The surface of the Actinomycetes polyketide cyclase covered by this antibody Fv comprised the end of the C-terminal helix, a helical stretch near the N-terminus and neighbouring loops. Every structure and binding effect described here was predicted by computation, and none was measured.

Target sequence: MDWSHYRFVSTWDLPAPPAVVYAHLERVEHYPRWWPQVREVTSADESSETARIRSLLPYTLVVTLRARRRDAPGGVLEVSLTGDLDGWARWTVEPDGAGSRATYEQEVVVRRGLMRVLAVPGRPVFRANHALMMRAGRRGLAARLEAV

Starting Fv: VH: QVQLQQSDAELVKPGASVKISCKASGYNFTKYYIHWAKQKPEQGLEWIGYIQPRSGNTKYNEKFKGKATLTADKSSSTAYMQLNSLTSEDSAVYFCKRALLEHWGQGTTLTVSS VL: DIQMTQSPASLSVSVGETVTITCRASENIGNLLAWYQQKQGKSPQLLVYAAYALADGVPSRFSGSGSGTQYSLKINSLQSEDFGSYYCQHIFTPIGTFGGGTRLEIK

Computed backbone of the complex, before any changes:
Amino acid sequence: MDWSHYRFVSTWDLPAPPAVVYAHLERVEHYPRWWPQVREVTSADESSETARIRSLLPYTLVVTLRARRRDAPGGVLEVSLTGDLDGWARWTVEPDGAGSRATYEQEVVVRRGLMRVLAVPGRPVFRANHALMMRAGRRGLAARLEAV
Amino acid sequence: QVQLQQSDAELVKPGASVKISCKASGYNFTKYYIHWAKQKPEQGLEWIGYIQPRSGNTKYNEKFKGKATLTADKSSSTAYMQLNSLTSEDSAVYFCKRALLEHWGQGTTLTVSS
Amino acid sequence: DIQMTQSPASLSVSVGETVTITCRASENIGNLLAWYQQKQGKSPQLLVYAAYALADGVPSRFSGSGSGTQYSLKINSLQSEDFGSYYCQHIFTPIGTFGGGTRLEIK
């Protein structure tokens, strides 16, 4: 088993049409406005952005995102991830009644230097931190959608 | 069916106040913000402000601070806009709108005339 | 606040022509823009949301496009029922300001 390998899947029920949800998810630079754990997003170059993500652990994750797929009509947004996490993440946004269902998928390898800080039992804490982050994100985005 | 039913047209004298109502039905009133807009004859739409019915929190376009006051009554699922110190410049159609795109009230015409 | 600049202010055209209306935002609104049609004496009706997505029941001769700060509404093969006023509004923040509007008149 590769201790540094993680796969996450989450589903968000959101109170807005798919195209509106997709547009919010695509604006990664605005995640800090509604997603508490996403502390800062800055341009790394013309086609990538670097996110600083607060962990329950005593450090901040720094990850650079680069778009791999932008299919707004199909509801798919996929990025490659490099930095403290290497891999990919994908949003898939589908109609669900009057609202949307947004599925988040992520498959990453945690950088070796970071693995030493995570120590035993770092894996369960890392998963719990991700789960808490996803709950807060859903709540934050839903609240933003109800205001506009 | 989501519906926003506004109060009837008003004819008032300068200096008076008026309170326009917007009764919501067909959804959970406390879930979405209510926005208000002003439209003078043959002119554009102008955003006035919003209210969050759950909390009573409001935000106003700077131009309407002191002119408009937004409130909501959760028990009757009704939002209100009070306009004070009326002048002829306040003569317009006023709309309420629910957050998330397509749900507008029918409009309330206000005429301020001596 | 985000300023929305809409042009032209009015346009006189004939049935069958193609019309383009533009809207510019003072900052990047990330396709969070709606277009409305308003017939005289009526409330606004949603045409397009998220810059490109047609609302239910809107004819395919309407299309929205754009990104960043620049957006357009296009009406192909104009029909007699399309005359009226058109507005853009950003839906990026709860302070959703409107464009100045475009009055579309029959020539």

Numbering is sequential along each chain, and residues named without a chain belong to the target. At the outset, the heavy chain lay mainly against Leu145 to Val148, while the light chain covered Pro17 to His30 and reached Ala72, Arg144 and the C-terminus. Each step mutated the best design so far, termed the parent.

Introduced into CDR-H1, heavy-chain H35F was a large setback for predicted binding. The histidine had hydrogen-bonded to the backbone of Ala147, whereas the mutant yielded no reliable complex. Phenylalanine has no polar ring atoms, which suggested that this bond was important, although the added bulk may also have mattered.

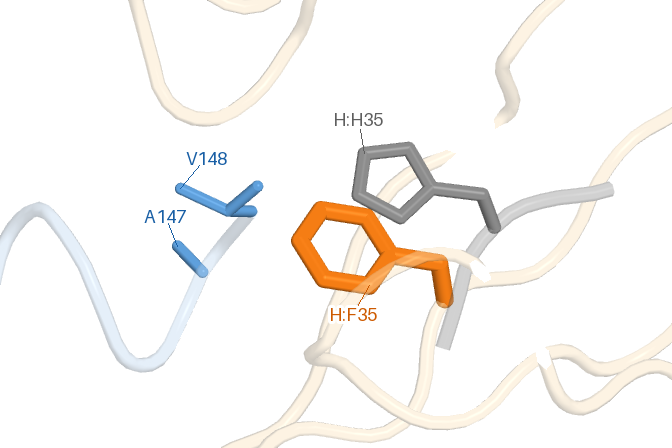
Heavy-chain H35F beside Ala147 and Val148, with the old side chain in gray, the new one in orange and target residues in blue. Dashes in these pictures mark polar contacts in a single prediction; the text goes by what most predictions agree on, which may be fewer bonds.

The heavy-chain A99P variant brought neither gain nor loss in modelled binding and was set aside. Proline preserved the packing of this CDR-H3 position on Ala147 and Val148 and added Glu146, while light-chain Asn28 lost its backbone hydrogen bond to Arg27. A compact ring apparently fitted here.

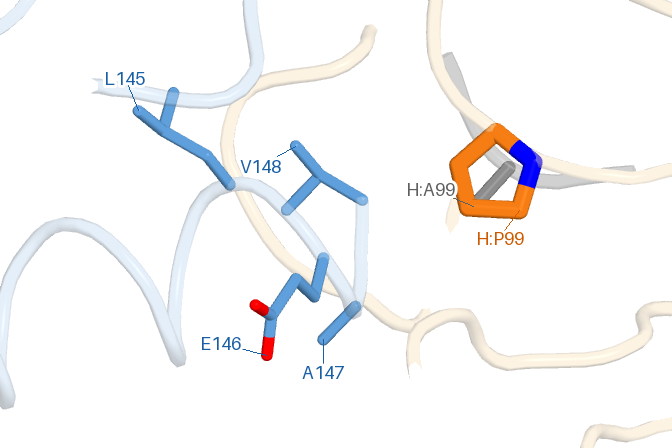
Heavy-chain A99P with target residues Leu145 to Val148.

Against the target, heavy-chain K31R/Y32R was predicted to outperform the parent, and replaced it. Both original CDR-H1 residues had rested on Glu146. Heavy-chain Arg31 only grazed it, but heavy-chain Arg32 reached Pro15, packing on the ring and hydrogen-bonding to the backbone. A salt bridge also appeared between light-chain Glu27 and Arg33. The wider reach may have helped, but neither mutation could be credited alone.

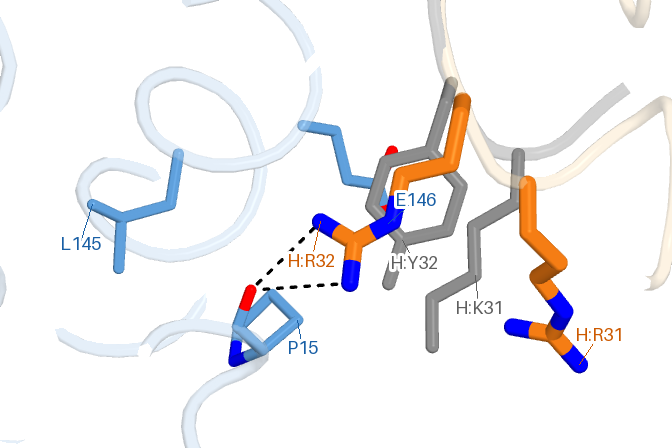
Heavy-chain K31R/Y32R with Pro15, Leu145 and Glu146.

Heavy-chain L100E, in CDR-H3, was a neutral change for computed binding and was not retained. Leucine had packed on Ala16 and Val148, whereas glutamate merely brushed Pro17, Ala98 and Val148. Heavy-chain Ala99 regained contact with Val148, perhaps offsetting the lost nonpolar packing.

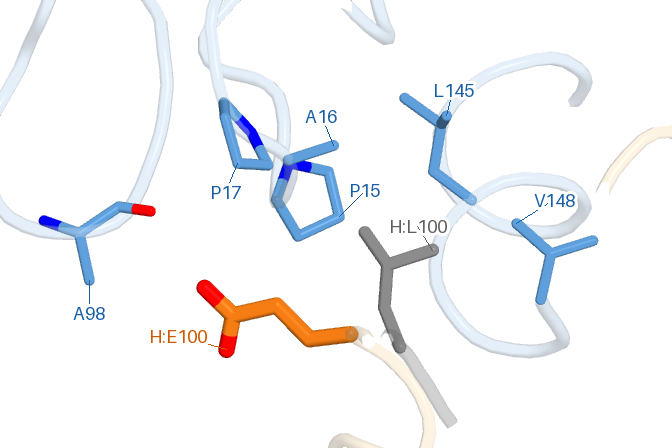
Heavy-chain L100E among target residues Pro15, Ala16, Pro17, Ala98, Leu145 and Val148.

The heavy-chain A99I variant was predicted to bind worse and was dropped. Isoleucine lay against Val148 where alanine had met Ala147. Light-chain Pro94 lost Val148, and the salt bridge to Arg33 disappeared. Since proline had been tolerated, the site probably accepted compact side chains but not a larger, branched one.

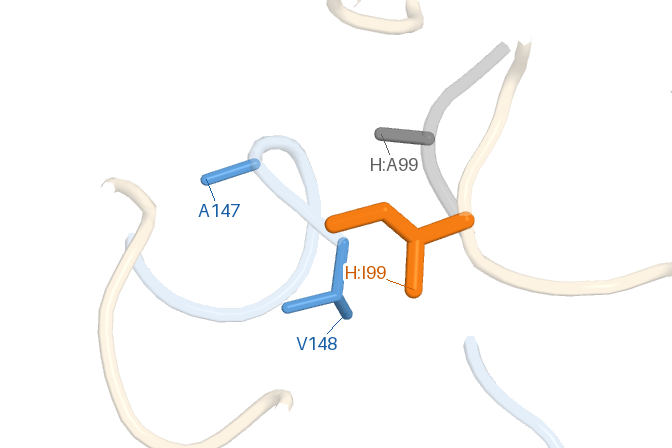
Heavy-chain A99I with Ala147 and Val148, the old binder superimposed on the new pose.

Light-chain T93I, in CDR-L3, also performed below the parent in the predictions. Threonine had made only glancing contact with Arg33, Arg144 and Val148, and isoleucine packed against the latter two. However, heavy-chain Ala99 lost Ala147, the Arg33 salt bridge was lost, and light-chain Tyr49 shifted from Val20 to Ala19. Closer local packing seemed to come at the expense of the fit elsewhere.

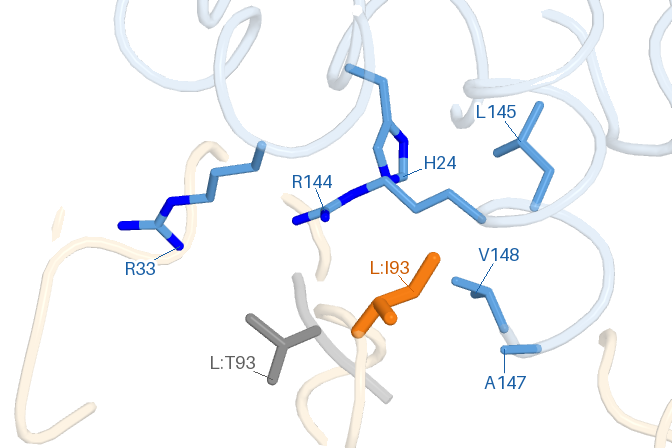
Light-chain T93I with His24, Arg33, Arg144, Leu145, Ala147 and Val148.

Introducing heavy-chain Y33D severely impaired predicted binding. This CDR-H1 tyrosine had packed on Glu146 and Ala147 and formed a main-chain hydrogen bond with Glu146. With aspartate, no dependable pose was found. Removing the ring and placing a negative charge near Glu146 and the C-terminus were both plausible causes.

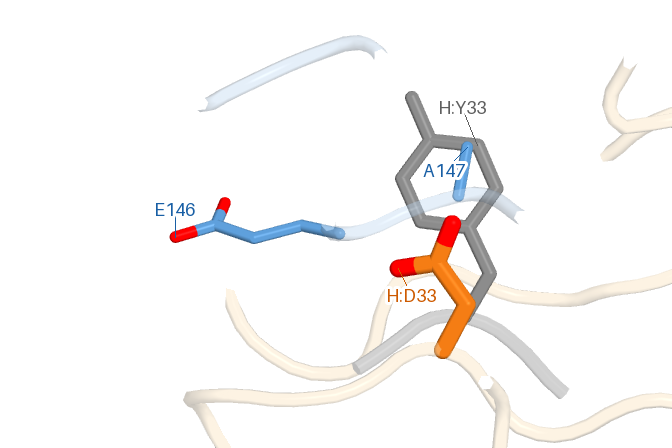
Heavy-chain Y33D beside Glu146 and Ala147.

The light-chain Y49M variant was predicted to bind better and became the parent. At this framework position, methionine packed on Pro17 and Val20 just as tyrosine had. Light-chain Ile91 gained contact with Val20 and light-chain Tyr52 with Ala72, while light-chain Leu32 lost Val20 and the Arg33 salt bridge went. A flexible, nonpolar side chain may have let its neighbours settle more favourably around this hydrophobic patch.

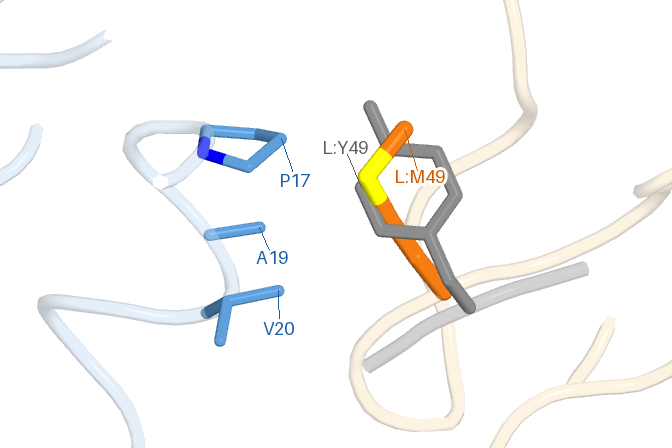
Light-chain Y49M with Pro17, Ala19 and Val20.

Light-chain Y52H/P94G fell far short of the parent in modelled binding. In CDR-L2, histidine made no stable contact where tyrosine had packed on Ala72. In CDR-L3, glycine only skimmed Ala147 where proline had covered Ala147 and Val148. Also lost were the salt bridge that heavy-chain Arg31 made with Glu146 in this parent and the backbone hydrogen bond from light-chain Phe92 to Arg144. Reduced packing at either site, or a floppier loop, could have been responsible.

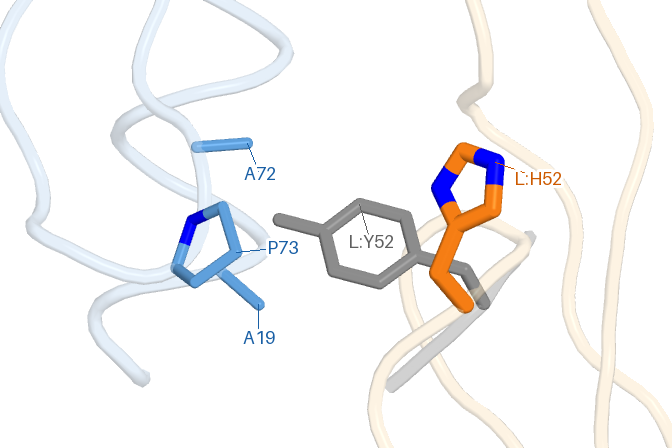
Light-chain Y52H with Ala19, Ala72 and Pro73.

Heavy-chain Y33D combined with light-chain I91Y was a major setback for predicted binding. The original residues had engaged Glu146 and Ala147, and Val20, respectively, but the mutant could not be placed with confidence. Y33D alone had done the same to an earlier parent, so little could be inferred about the tyrosine in CDR-L3.

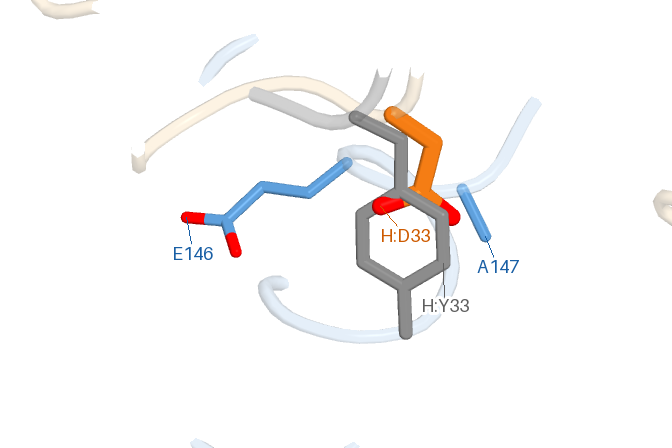
Heavy-chain Y33D with Glu146 and Ala147.

The light-chain F92V variant left computed binding about unchanged and was not kept. Valine gave up the packing of this CDR-L3 ring on His30 and Arg33 but preserved the backbone hydrogen bond to Arg144. Light-chain Asn28 gained a hydrogen bond to Arg27, while light-chain Ile91 lost Val20. The ring appeared dispensable.

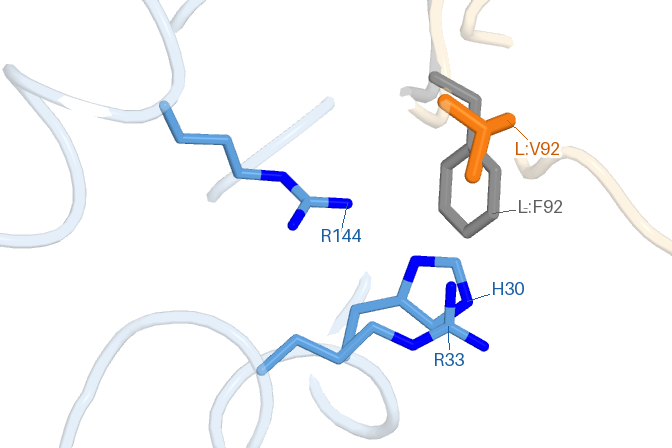
Light-chain F92V with His30, Arg33 and Arg144.

Heavy-chain R32K with light-chain G30Y performed on par with the parent in the predictions, so the parent stood. Lysine kept arginine's contacts with Pro15 and Glu146 and added a hydrogen bond to the Leu145 backbone. In CDR-L1, tyrosine packed on Arg27 and His30, where glycine had scarcely met the target. Heavy-chain His35 lost its bond to Ala147, while heavy-chain Leu100 gained a main-chain bond to that residue. Gains and losses may have cancelled.

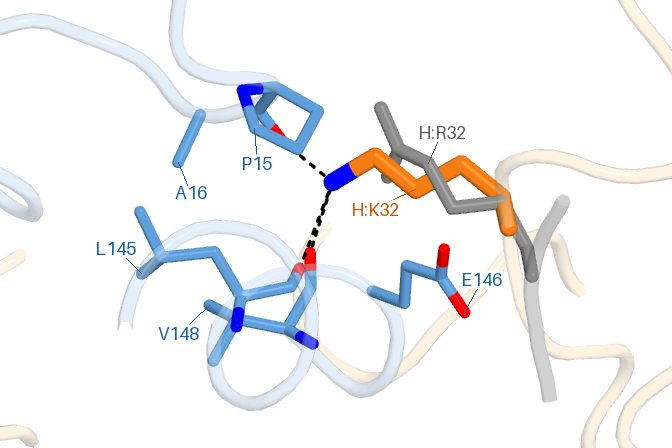
Heavy-chain R32K with Pro15, Ala16, Leu145, Glu146 and Val148.

Introduced alone, light-chain P94K weakened predicted binding and was discarded. Lysine still touched Ala147 but lost Val148. Glycine had lost the same contact, suggesting that proline's rigid, nonpolar ring suited the terminal valine better than either flexible replacement.

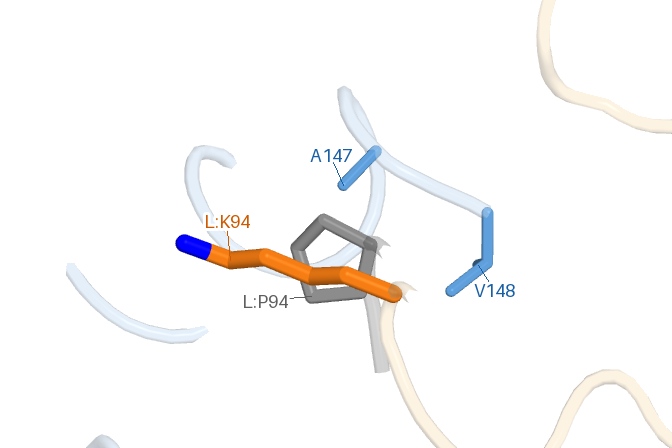
Light-chain P94K with Ala147 and Val148.

The heavy-chain R32F variant was expected to bind better and was adopted as the parent. Phenylalanine kept the packing on Pro15 and Glu146 without arginine's hydrogen bond. New packing appeared between heavy-chain Arg31 and Glu146, heavy-chain Leu100 and Leu145, and light-chain Ile91 and Val148. Aromatic rings often stack well on proline, and such packing probably mattered more here than the hydrogen bonds offered by arginine or lysine.

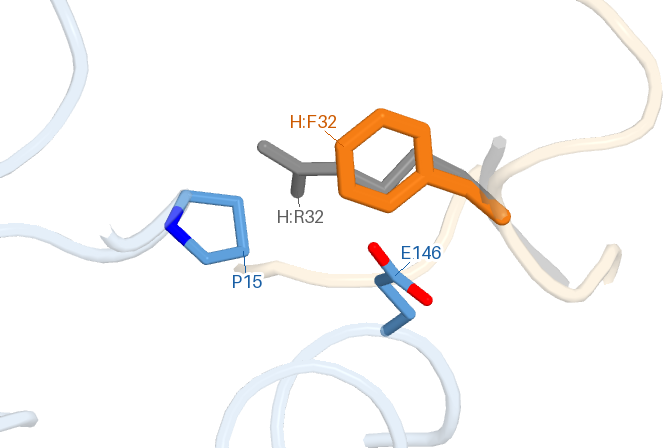
Heavy-chain R32F with Pro15 and Glu146.

Light-chain F92E was predicted to match the parent and was not carried forward. Glutamate traded the ring's packing for salt bridges with Arg27 and Arg33 and a hydrogen bond to His30, keeping the backbone bond to Arg144. Charge pairing may have barely repaid the cost of shedding water. As with valine, the side chain's identity seemed to matter little.

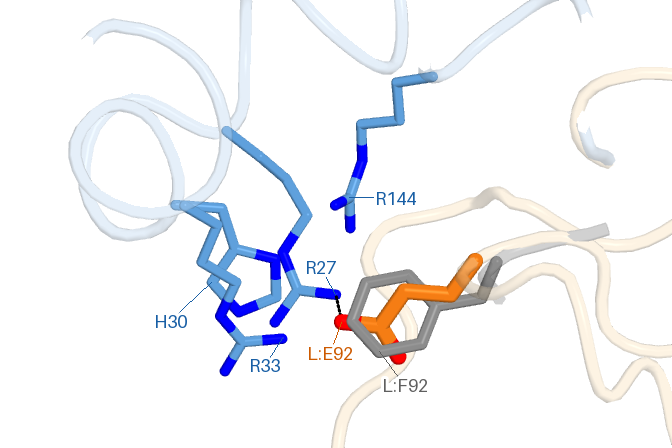
Light-chain F92E with Arg27, His30, Arg33 and Arg144.

The best design overall carried heavy-chain K31R/Y32F and light-chain Y49M. It had a confidently modelled interface and was predicted to bind far better than the starting Fv.

Final Fv: VH: QVQLQQSDAELVKPGASVKISCKASGYNFTRFYIHWAKQKPEQGLEWIGYIQPRSGNTKYNEKFKGKATLTADKSSSTAYMQLNSLTSEDSAVYFCKRALLEHWGQGTTLTVSS VL: DIQMTQSPASLSVSVGETVTITCRASENIGNLLAWYQQKQGKSPQLLVMAAYALADGVPSRFSGSGSGTQYSLKINSLQSEDFGSYYCQHIFTPIGTFGGGTRLEIK

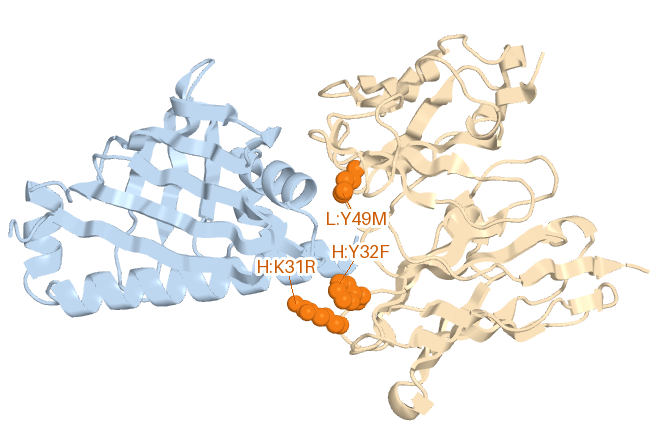
The final complex, with the target in pale blue, the binder in pale orange and side chains that differ from the start as orange spheres.

Taken together, the predictions favoured a close fit around the target's C-terminus. This rested on heavy-chain Tyr33 against Glu146 and Ala147, heavy-chain His35 bonding to the Ala147 backbone, a compact residue at heavy-chain 99, and light-chain Pro94 against Val148. They also favoured phenylalanine at heavy-chain 32 over Pro15, and methionine at light-chain 49 near Pro17 and Val20. Heavy-chain Arg31 paired with Glu146 and light-chain Tyr52 covered Ala72, although neither was tested alone. Heavy-chain 100 and light-chain 92 were permissive, and additional salt bridges from the latter brought no predicted gain. The changes to avoid were an acid at heavy-chain 33, a nonpolar ring at heavy-chain 35, isoleucine at heavy-chain 99 or light-chain 93, and replacement of light-chain Pro94 with a flexible residue.